The target was the TNFR-Cys domain-containing protein from Callorhinchus milii.

Target sequence: MGLNPGFLLFFTWPLVDVMTVDDCQEHEYWAEGGNCVACKECGAGLELSQDCGFGTGGDGQCVRCGHNRYKETWGFGKCKRCLSCSLFNRLQKSNCTALSNSVCGDCLVG

Starting minibinder: SSEETLRILQILLIINQIILIILNKRYKRLMRQKSDNDGDPEKSERIKEQIRLTVAQIRVTEMKIQMLRGFIAAQ

Computed backbone of the complex, before any changes:
């Protein structure tokens, strides 16, 4: 093993890092077989237990949305934070659940 | 000499470990920015490209660390 300039440049120069590596897309991760594999989709009210995408992550478990979070549809992505109707000075028509956002009603009158 | 080679390899390993820490912090920041800009398709796509580049840099840096550990073990 030699310490020639090419060796030192390879291990110290970040521009060598732009050499192409197969990229995985937003909803893919890099599998052990050397290929991109689709991230697991989760149903409504569930999100994947770990981040997955852009080549990172892997198999995970679909877990229930946490407190004050919801996901209305099947698919990728994380649960979203529920709307707070009181912050907008409005009545609350329905409560937040893991499956559905809060629904706000009429403005509070003062 | 063999001793000088080992020391240089160890320094290179430390440098790449520091680079990896910086890149992982950049990755986390970009993921937050992507989430914050879900409503702007043009900005969101630019952020996704930056994420892809950062992930590629992380993978290369991890490969470099593994190679350096192997070279050090062979000394």
């Amino acid at each position: 093993m030699g310490l020639n300039p090419g060796f030192l440049l390879f291990f110290t120069w970040p521009l060598v890092d732009v050499m192409t590596v197969d990229d995985c897309q937003e909803h893919e991760y890099w599998a052990e077989g050397g290929n991109c594999v689709a991230c697991k989709e989760c149903g409504a009210g569930l999100e994947l237990s770990q981040d997955c995408g852009f080549g990172t992550g892997g198999d995970g478990q679909c877990v229930r949305c946490g407190h004050n979070r919801y996901k209305e549809t099947w698919g990728f992505g994380k649960c979203k934070r529920c709307l707070s109707c009181s912050l907008f000075n409005r009545l609350q028509k329905s409560n937040c659940t893991a499956l559905s956002n809060s629904v706000c009603g009429d403005c509070l009158v003062g | 000499s063999s001793e000088e080679t080992l020391r240089i390899l160890q320094i290179l390993l430390i440098i790449n470990q520091i680079i990896l820490i910086i890149l992982n912090k950049r990755y986390k920041r970009l993921m937050r920015q992507k989430s914050d800009n879900d409503g702007d398709p043009e900005k969101s796509e630019r952020i996704k490209e930056q994420i892809r580049l950062t992930v590629a840099q992380i993978r290369v840096t991890e490969m470099k660390i593994q190679m350096l550990r192997g070279f050090i073990a062979a000394q």

Binding was never measured; all structures and outcomes here are computed predictions.

## Design 1: Lys48Trp, Ala56Tyr

Both mutations were in binder helix 2. Lys48 lay against target Phe54 and formed a salt bridge with Glu26, while Ala56 grazed target Asp23. Per the model, the pair appeared to compromise binding, and the starting design remained the parent sequence. The variant could not be placed reliably. Tryptophan cannot form the salt bridge, which may have contributed.

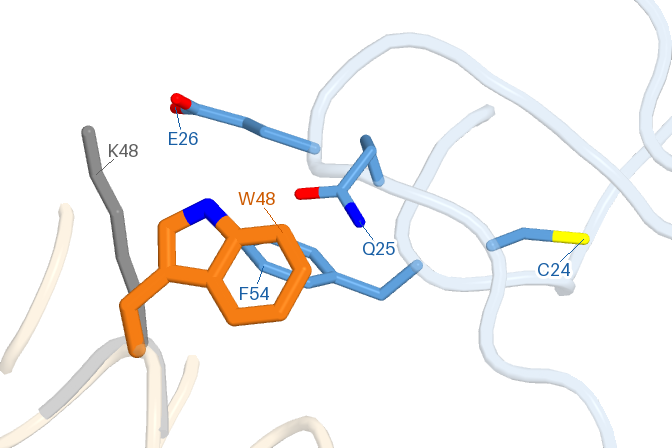
Lys48Trp overlaid on the earlier pose near target Glu26 and Phe54, with the old side chain gray, the new one orange and target residues blue. These views use one predicted model apiece and draw its polar contacts as dashes; only those that persist from model to model count as bonds in the text.

## Design 2: Ile8Phe, Tyr27Leu

In binder helix 1, Ile8 touched target Leu3, and Tyr27 packed against and hydrogen-bonded to target Thr56. Given these mutations, the binder was predicted to bind far better, and this became the parent sequence.

Phe8 reached target Leu3 and Leu8, while Leu27 kept only the packing on Thr56. The pose shifted, bringing binder Met31 against target Asp51 and binder Arg32 near target Lys78 and Arg69, at the cost of some hydrophobic contacts. The new seating may explain the gain, but neither mutation was tested alone.

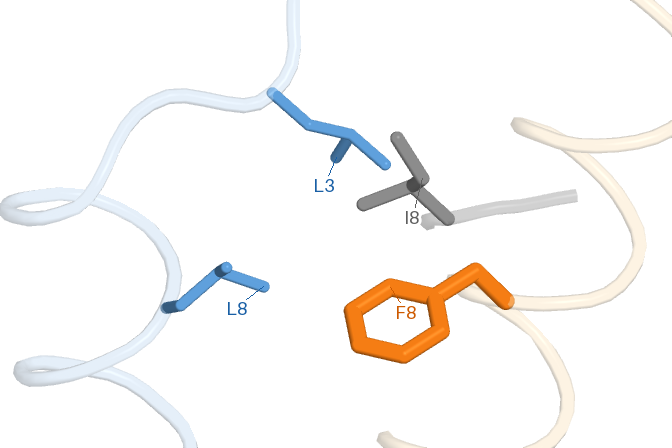
Ile8Phe with target Leu3 and Leu8.

## Design 3: Phe8Tyr, Lys34Gly

Binder Phe8 rested on target Leu3 and Leu8. Farther along helix 1, Lys34 touched target Phe54 and paired with Glu26. Within the binder, these changes sharply decreased predicted affinity and were dropped. No dependable pose emerged. Glycine removes the side chain and tends to loosen helices, and the tyrosine hydroxyl may have suited the leucines poorly.

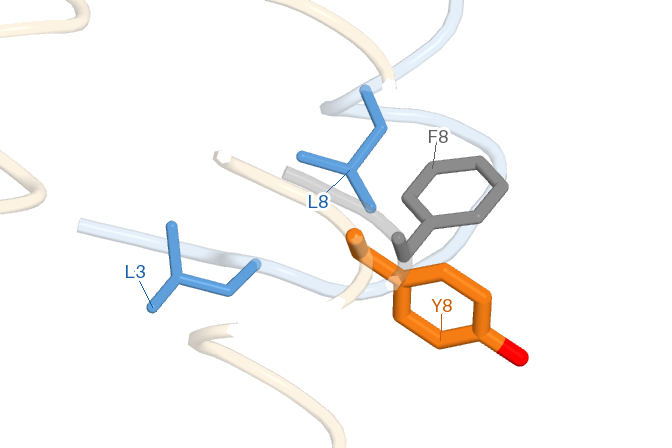
Phe8Tyr with target Leu3 and Leu8.

## Design 4: Met31Arg, Arg59Tyr

Met31, in binder helix 1, lay across target Asp51, Gly53 and Phe54. Arg59, in helix 2, formed a salt bridge with target Asp22 and a hydrogen bond to the Gly55 backbone. As a variant of the parent sequence, this was a much weaker predicted binder and was discarded. Its placement was uncertain, but losing the charge that paired with Asp22 was one plausible cost.

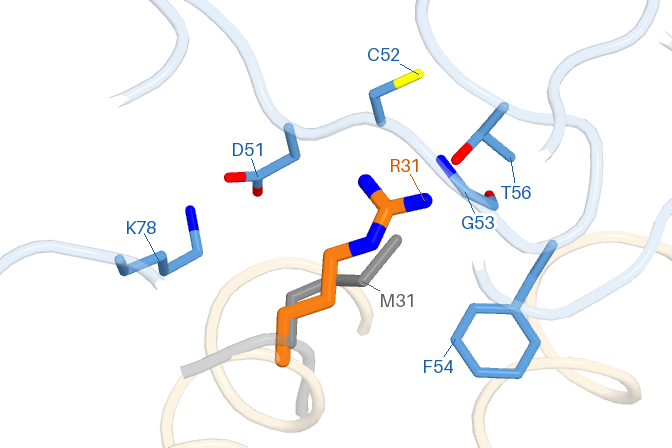
Met31Arg overlaid on the earlier pose near target Asp51, Gly53 and Phe54.

## Design 5: Arg32Trp, Gln57Phe, Arg59Asn

Binder Arg32 touched target Lys78 and hydrogen-bonded to the Cys79 backbone, close to the like charge of Arg69. Gln57 brushed target Pro14, and Arg59 held target Asp22 and Gly55. Versus the parent sequence, the variant bound far more weakly in the model and was set aside. It had no trustworthy pose, though asparagine was probably too short to replace Arg59 and lacked its charge.

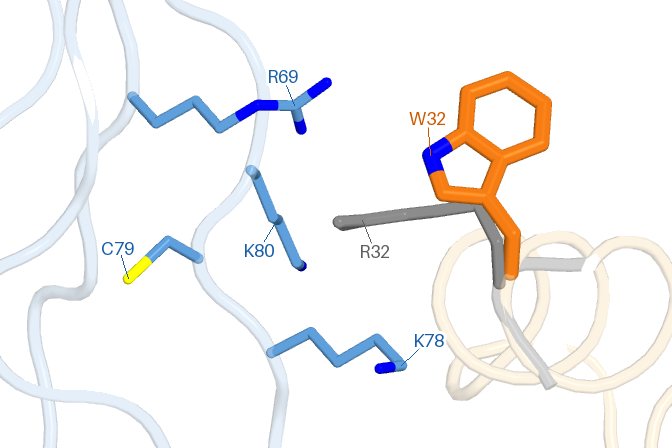
Arg32Trp overlaid on the earlier pose near target Arg69, Lys78 and Cys79.

## Design 6: Phe8Tyr, Met31Asp, Arg59His

Binder Phe8 contacted target Leu3 and Leu8, Met31 met the target's Asp51 loop, and Arg59 linked target Asp22 and Gly55. The mutations severely compromised predicted affinity and were not kept. The model could not settle on a pose. Aspartate may have been repelled by target Asp51, while histidine lacks arginine's reach and dependable charge.

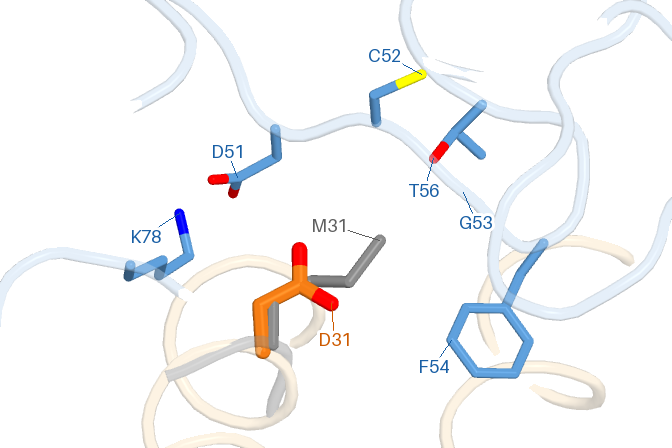
Met31Asp overlaid on the earlier pose near target Asp51, Gly53 and Phe54.

## Design 7: Ser35Thr, Leu53Met

Ser35, in binder helix 1, touched target Lys78; Leu53, in helix 2, had no consistent partner. In the prediction, the pair appeared neutral, so the parent sequence stood. Thr35 reached target Lys78 and Lys80, Met53 met target Val16, and binder Asp36 paired with target Arg69. Lost packing on target Glu26 and Met1 may have offset these additions.

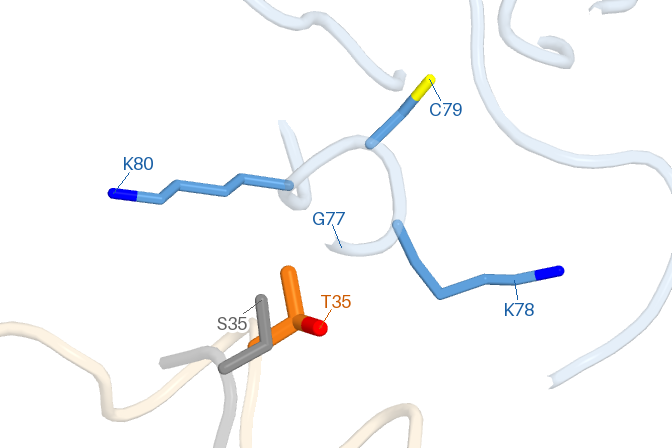
Ser35Thr with target Lys78 and Lys80.

## Design 8: Arg32Gln, Leu68His

Binder Arg32 contacted target Lys78 and Cys79 beside the positively charged Arg69. Leu68, late in helix 2, packed against target Phe11. With these mutations, the binder was expected to bind better, and both were carried forward.

Gln32 kept the Lys78 packing and Cys79 backbone bond and added a hydrogen bond to Arg69, plausibly turning repulsion into attraction. His68 made no lasting contact, and binder Phe8 and Leu9 left the target's N-terminal segment, suggesting that this packing was dispensable.

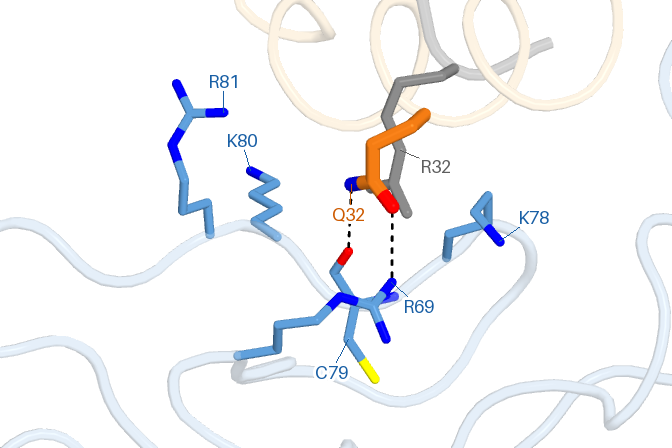
Arg32Gln with target Arg69, Lys78 and Cys79.

## Design 9: Gln32Glu, Lys64Ile, Phe71Ile

Binder Gln32 hydrogen-bonded to target Arg69 and Cys79. In helix 2, Lys64 skimmed target Phe10 and Trp13, and Phe71 had no stable contact. The changes decreased the binder's computed affinity and were dropped. Glu32 still touched target Lys78 but lost both hydrogen bonds, while binder Val60 gained target Val16. Despite a charge suited to Arg69, glutamate lacks the amide donor that the Cys79 backbone may need.

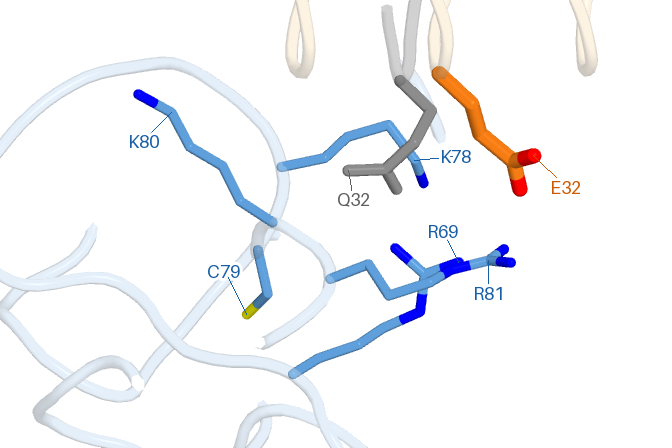
Gln32Glu with target Arg69, Lys78 and Cys79.

## Design 10: Gln32Lys, Arg59Lys

Binder Gln32 engaged target Arg69, Lys78 and Cys79, while Arg59 held target Asp22 and Gly55. This variant was modelled as a far weaker binder than the parent sequence, which was retained. Neither lysine kept a steady contact, and binder Ser35 lost its bond to the target Lys78 backbone. Positive charge alone seemed unable to reproduce the hydrogen bonding of an amide or a guanidinium group.

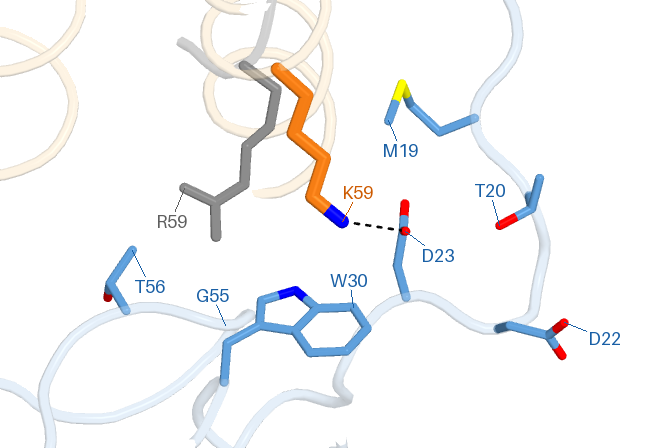
Arg59Lys with target Asp22, Trp30 and Gly55.

## Design 11: Leu27Arg, Lys34Leu, Lys48Arg

Binder Leu27 touched target Thr56, and Lys34 and Lys48 each lay on target Phe54 and paired with Glu26. Set against the parent sequence, the variant was predicted to bind tighter and replaced it.

Arg27 kept the Thr56 contact and added a salt bridge to target Asp51. Leu34 stayed on Phe54, and Arg48 preserved the contacts of the lysine. Binder Gln32 and Asp36 gained packing on target Arg81 and Val60 on target Val18, while Met31 left target Gly53 and Phe54. The new charge pair and a nonpolar neighbor for Phe54 could both have helped.

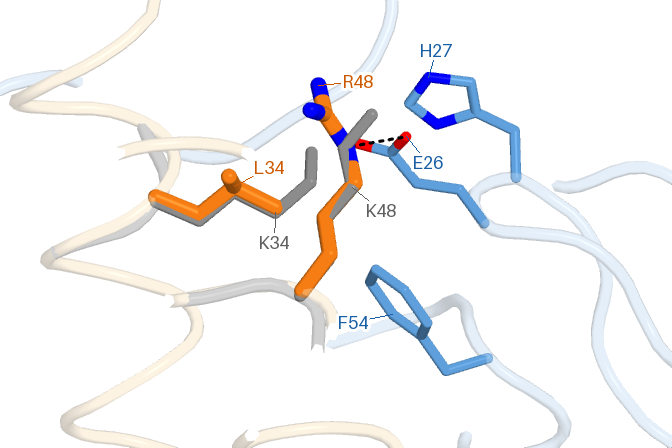
Lys48Arg and Lys34Leu with target Glu26 and Phe54.

## Design 12: Gln32Lys, Ser35Asp

Binder Gln32 contacted target Arg69, Lys78, Cys79 and Arg81, and Ser35 hydrogen-bonded to the target Lys78 backbone. The mutations compromised modelled affinity and were discarded. Asp35 kept that bond and reached target Gly77 and Lys80, but Lys32 disengaged, and binder Asp36 lost its packing and backbone bond at target Arg81. This basic patch probably disfavored the lysine.

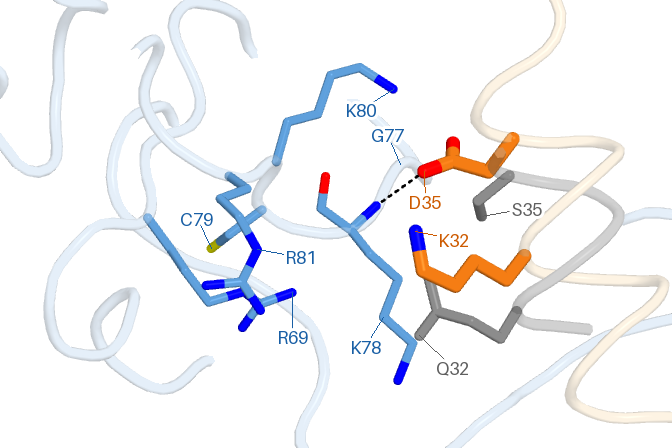
Ser35Asp and Gln32Lys with target Arg69 and Gly77 through Arg81.

## Design 13: Phe8Trp, Ile51Met, Leu53Phe

Ile51, in binder helix 2, rested on target Phe54, whereas Phe8 and Leu53 had no regular partners. Per the model, the set appeared neutral and was not adopted. Met51 kept the Phe54 contact, and neither new aromatic engaged. Binder Met31 gained target Cys52 and Phe54 as Val60 lost target Val18. Either hydrophobic side chain seemed adequate at position 51.

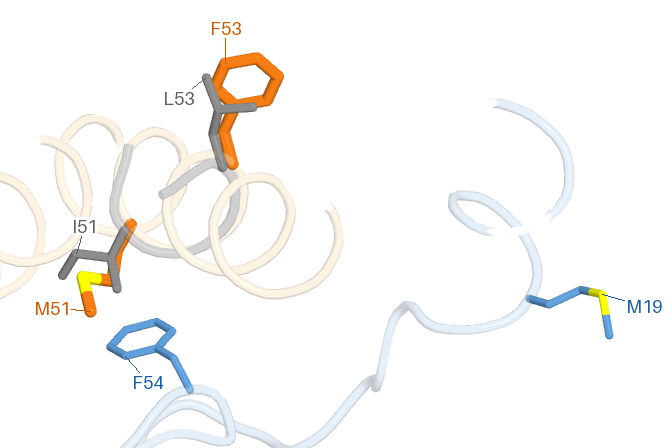
Ile51Met and Leu53Phe with target Met19 and Phe54.

## Design 14: Leu12Glu, Ser35Arg

In binder helix 1, Leu12 had no persistent contact, and Ser35 bonded to the target Lys78 backbone. Given these mutations, the binder was expected to bind much worse, so neither was kept. Arg35 touched Lys78 without the hydrogen bond, the pose moved, and binder Gln32 lost target Arg69, Lys78 and Cys79. A long cation may have disrupted this basic site, although an indirect effect of Glu12 could not be excluded.

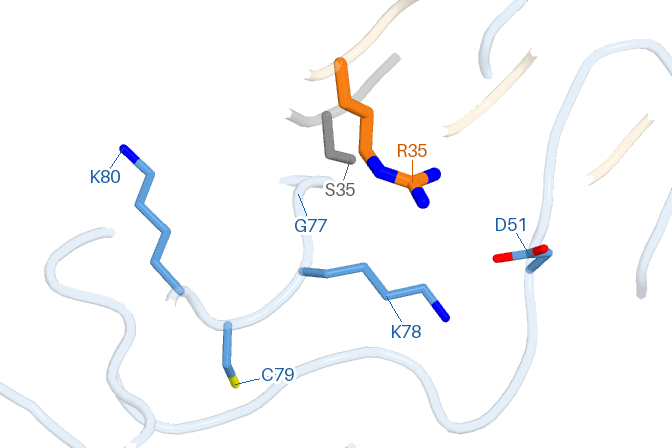
Ser35Arg with target Lys78, Cys79 and Lys80.

## Design 15: Thr5Trp, Ser35Asp

Thr5, early in binder helix 1, lacked a steady partner, while Ser35 sat against target Lys78. The changes lowered the binder's predicted affinity and were dropped. Trp5 reached target Asn4, Gly6 and Phe7, and Asp35 touched target Gly77 and kept the Lys78 backbone bond. However, binder Gln32 lost target Lys78 and Cys79, and Met31 lost target Asp51, which probably outweighed the added packing.

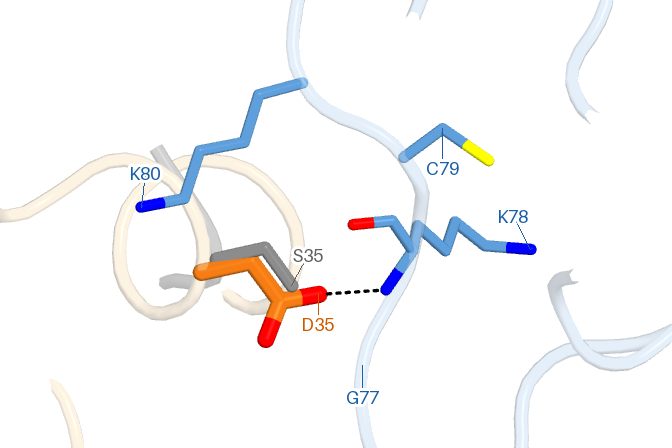
Ser35Asp with target Gly77 and Lys78.

## Design 16: Ser1Ala, Arg48Lys

Ser1, at the binder's tip, had no stable contact, and Arg48 engaged target Glu26 and Phe54. The variant was computed to be about as effective a binder as the parent sequence, which stayed. Lys48 kept the packing and salt bridge. Either cation seemed to serve, suggesting that the gain in design 11 came mainly from its other mutations.

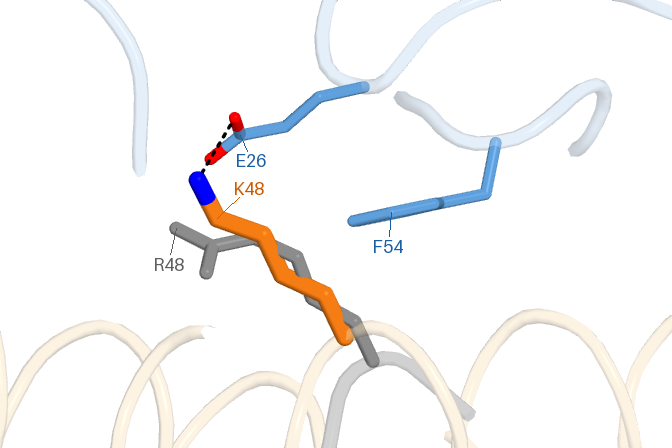
Arg48Lys with target Glu26 and Phe54.

## Design 17: Gln32Lys, Lys64Arg

Binder Gln32 hydrogen-bonded to target Arg69 and Cys79, while Lys64 had no lasting contact. Compared with the parent sequence, the variant was predicted to bind more weakly and was set aside. Lys32 only grazed target Lys78, binder Asp36 lost its salt bridge to target Arg81, and Val60 left target Val18. Since Arg64 also found no partner, losing the glutamine was the likelier cause.

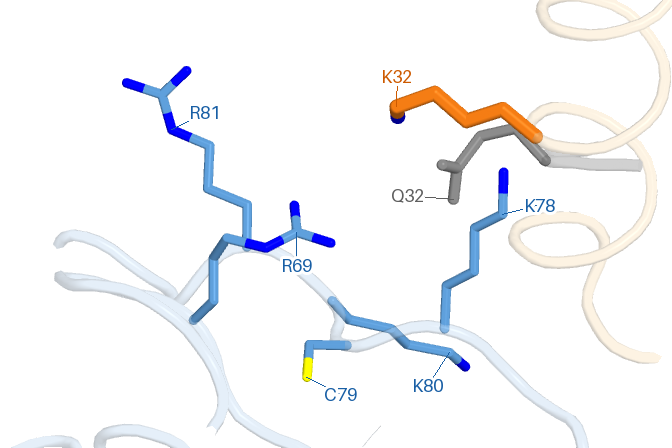
Gln32Lys with target Arg69, Lys78 and Arg81.

## Design 18: Ser2Pro, Gln32Arg, Val55Arg

Binder Ser2 began helix 1 without a regular partner, Gln32 engaged the target's basic patch, and Val55, in helix 2, touched target Thr56. The mutations greatly compromised predicted affinity and were not kept.

Arg32 retained the target Cys79 bond and paired with Glu47, but sat close to the positive Arg69 and Lys78. Arg55 paired with target Asp22 and hydrogen-bonded to Thr56 and the Phe54 backbone, while binder Arg59 lost target Gly55. Repulsion and competition between the binder's arginines may have outweighed the new bonds; Pro2 made no steady contact.

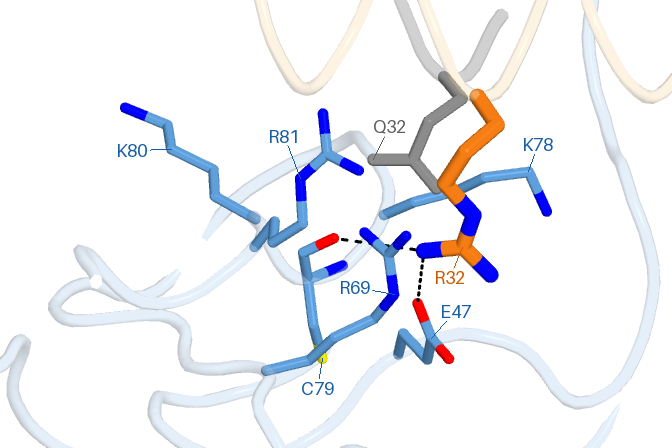
Gln32Arg with target Glu47, Arg69 and Lys78.

## Design 19: Thr5Ile, Gln32Arg, Leu34Lys

Binder Thr5 had no consistent contact, Gln32 bonded to target Arg69 and Cys79, and Leu34 lay on target Phe54. In the model, the set appeared to compromise binding severely and was dropped. Ile5 brushed target Phe7, Arg32 again paired with target Glu47 amid like charges, and Lys34 traded Phe54 for a salt bridge to target Glu26. Binder Asp36, Asp38 and Met67 lost contacts with target Arg81, Lys80 and Phe10, respectively. Repulsion and reduced packing may both have contributed.

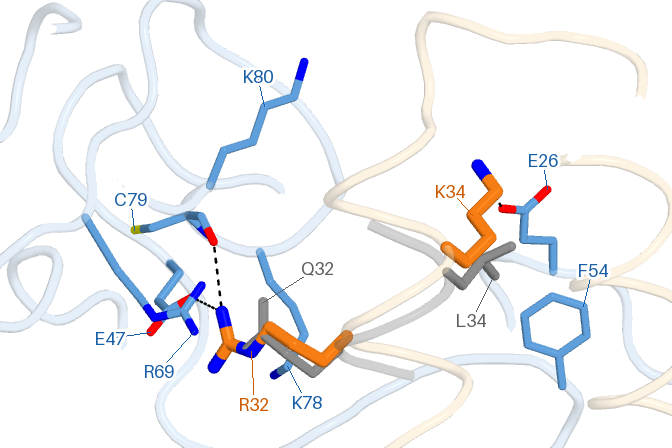
Gln32Arg and Leu34Lys with target Glu26, Glu47, Phe54 and Arg69.

## The final design

Design 11 was the best overall, with far better predicted binding than the start. It carried Ile8Phe, Tyr27Arg, Arg32Gln, Lys34Leu, Lys48Arg and Leu68His, and its interface was modelled with confidence.

Final sequence: SSEETLRFLQILLIINQIILIILNKRRKRLMQQLSDNDGDPEKSERIREQIRLTVAQIRVTEMKIQMHRGFIAAQ

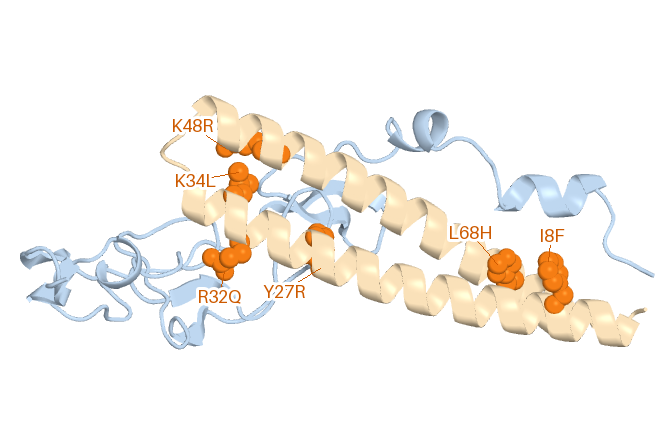
The final complex, with the target pale blue, the binder pale orange and side chains that differ from the start as orange spheres.

## What the predictions favored

At the target's basic patch, the predictions favored a neutral amide at binder position 32, hydrogen-bonding to target Arg69 and the Cys79 backbone, and a small serine or threonine at 35. Binder Asp36 and Asp38 supplied opposite charges for target Arg81 and Lys80.

Around target Phe54, they favored hydrophobic side chains at binder positions 34 and 51, alongside packing from Arg52. Nearby target acids suited cations, with binder Arg27 facing Asp51 and arginine or lysine at 48 facing Glu26. Binder Met31 on target Asp51, Val55 on target Thr56 and Arg59 at the target Gly55 backbone were best retained, although they were only replaced in combination with other mutations.

The predictions disfavored designs that put a charge of either sign in place of binder Gln32 or Ser35, glycine at 34 or tryptophan at 48. Extra salt bridges or packing on the target's N-terminal segment did not make up for disturbing the hydrogen bonds around binder Gln32.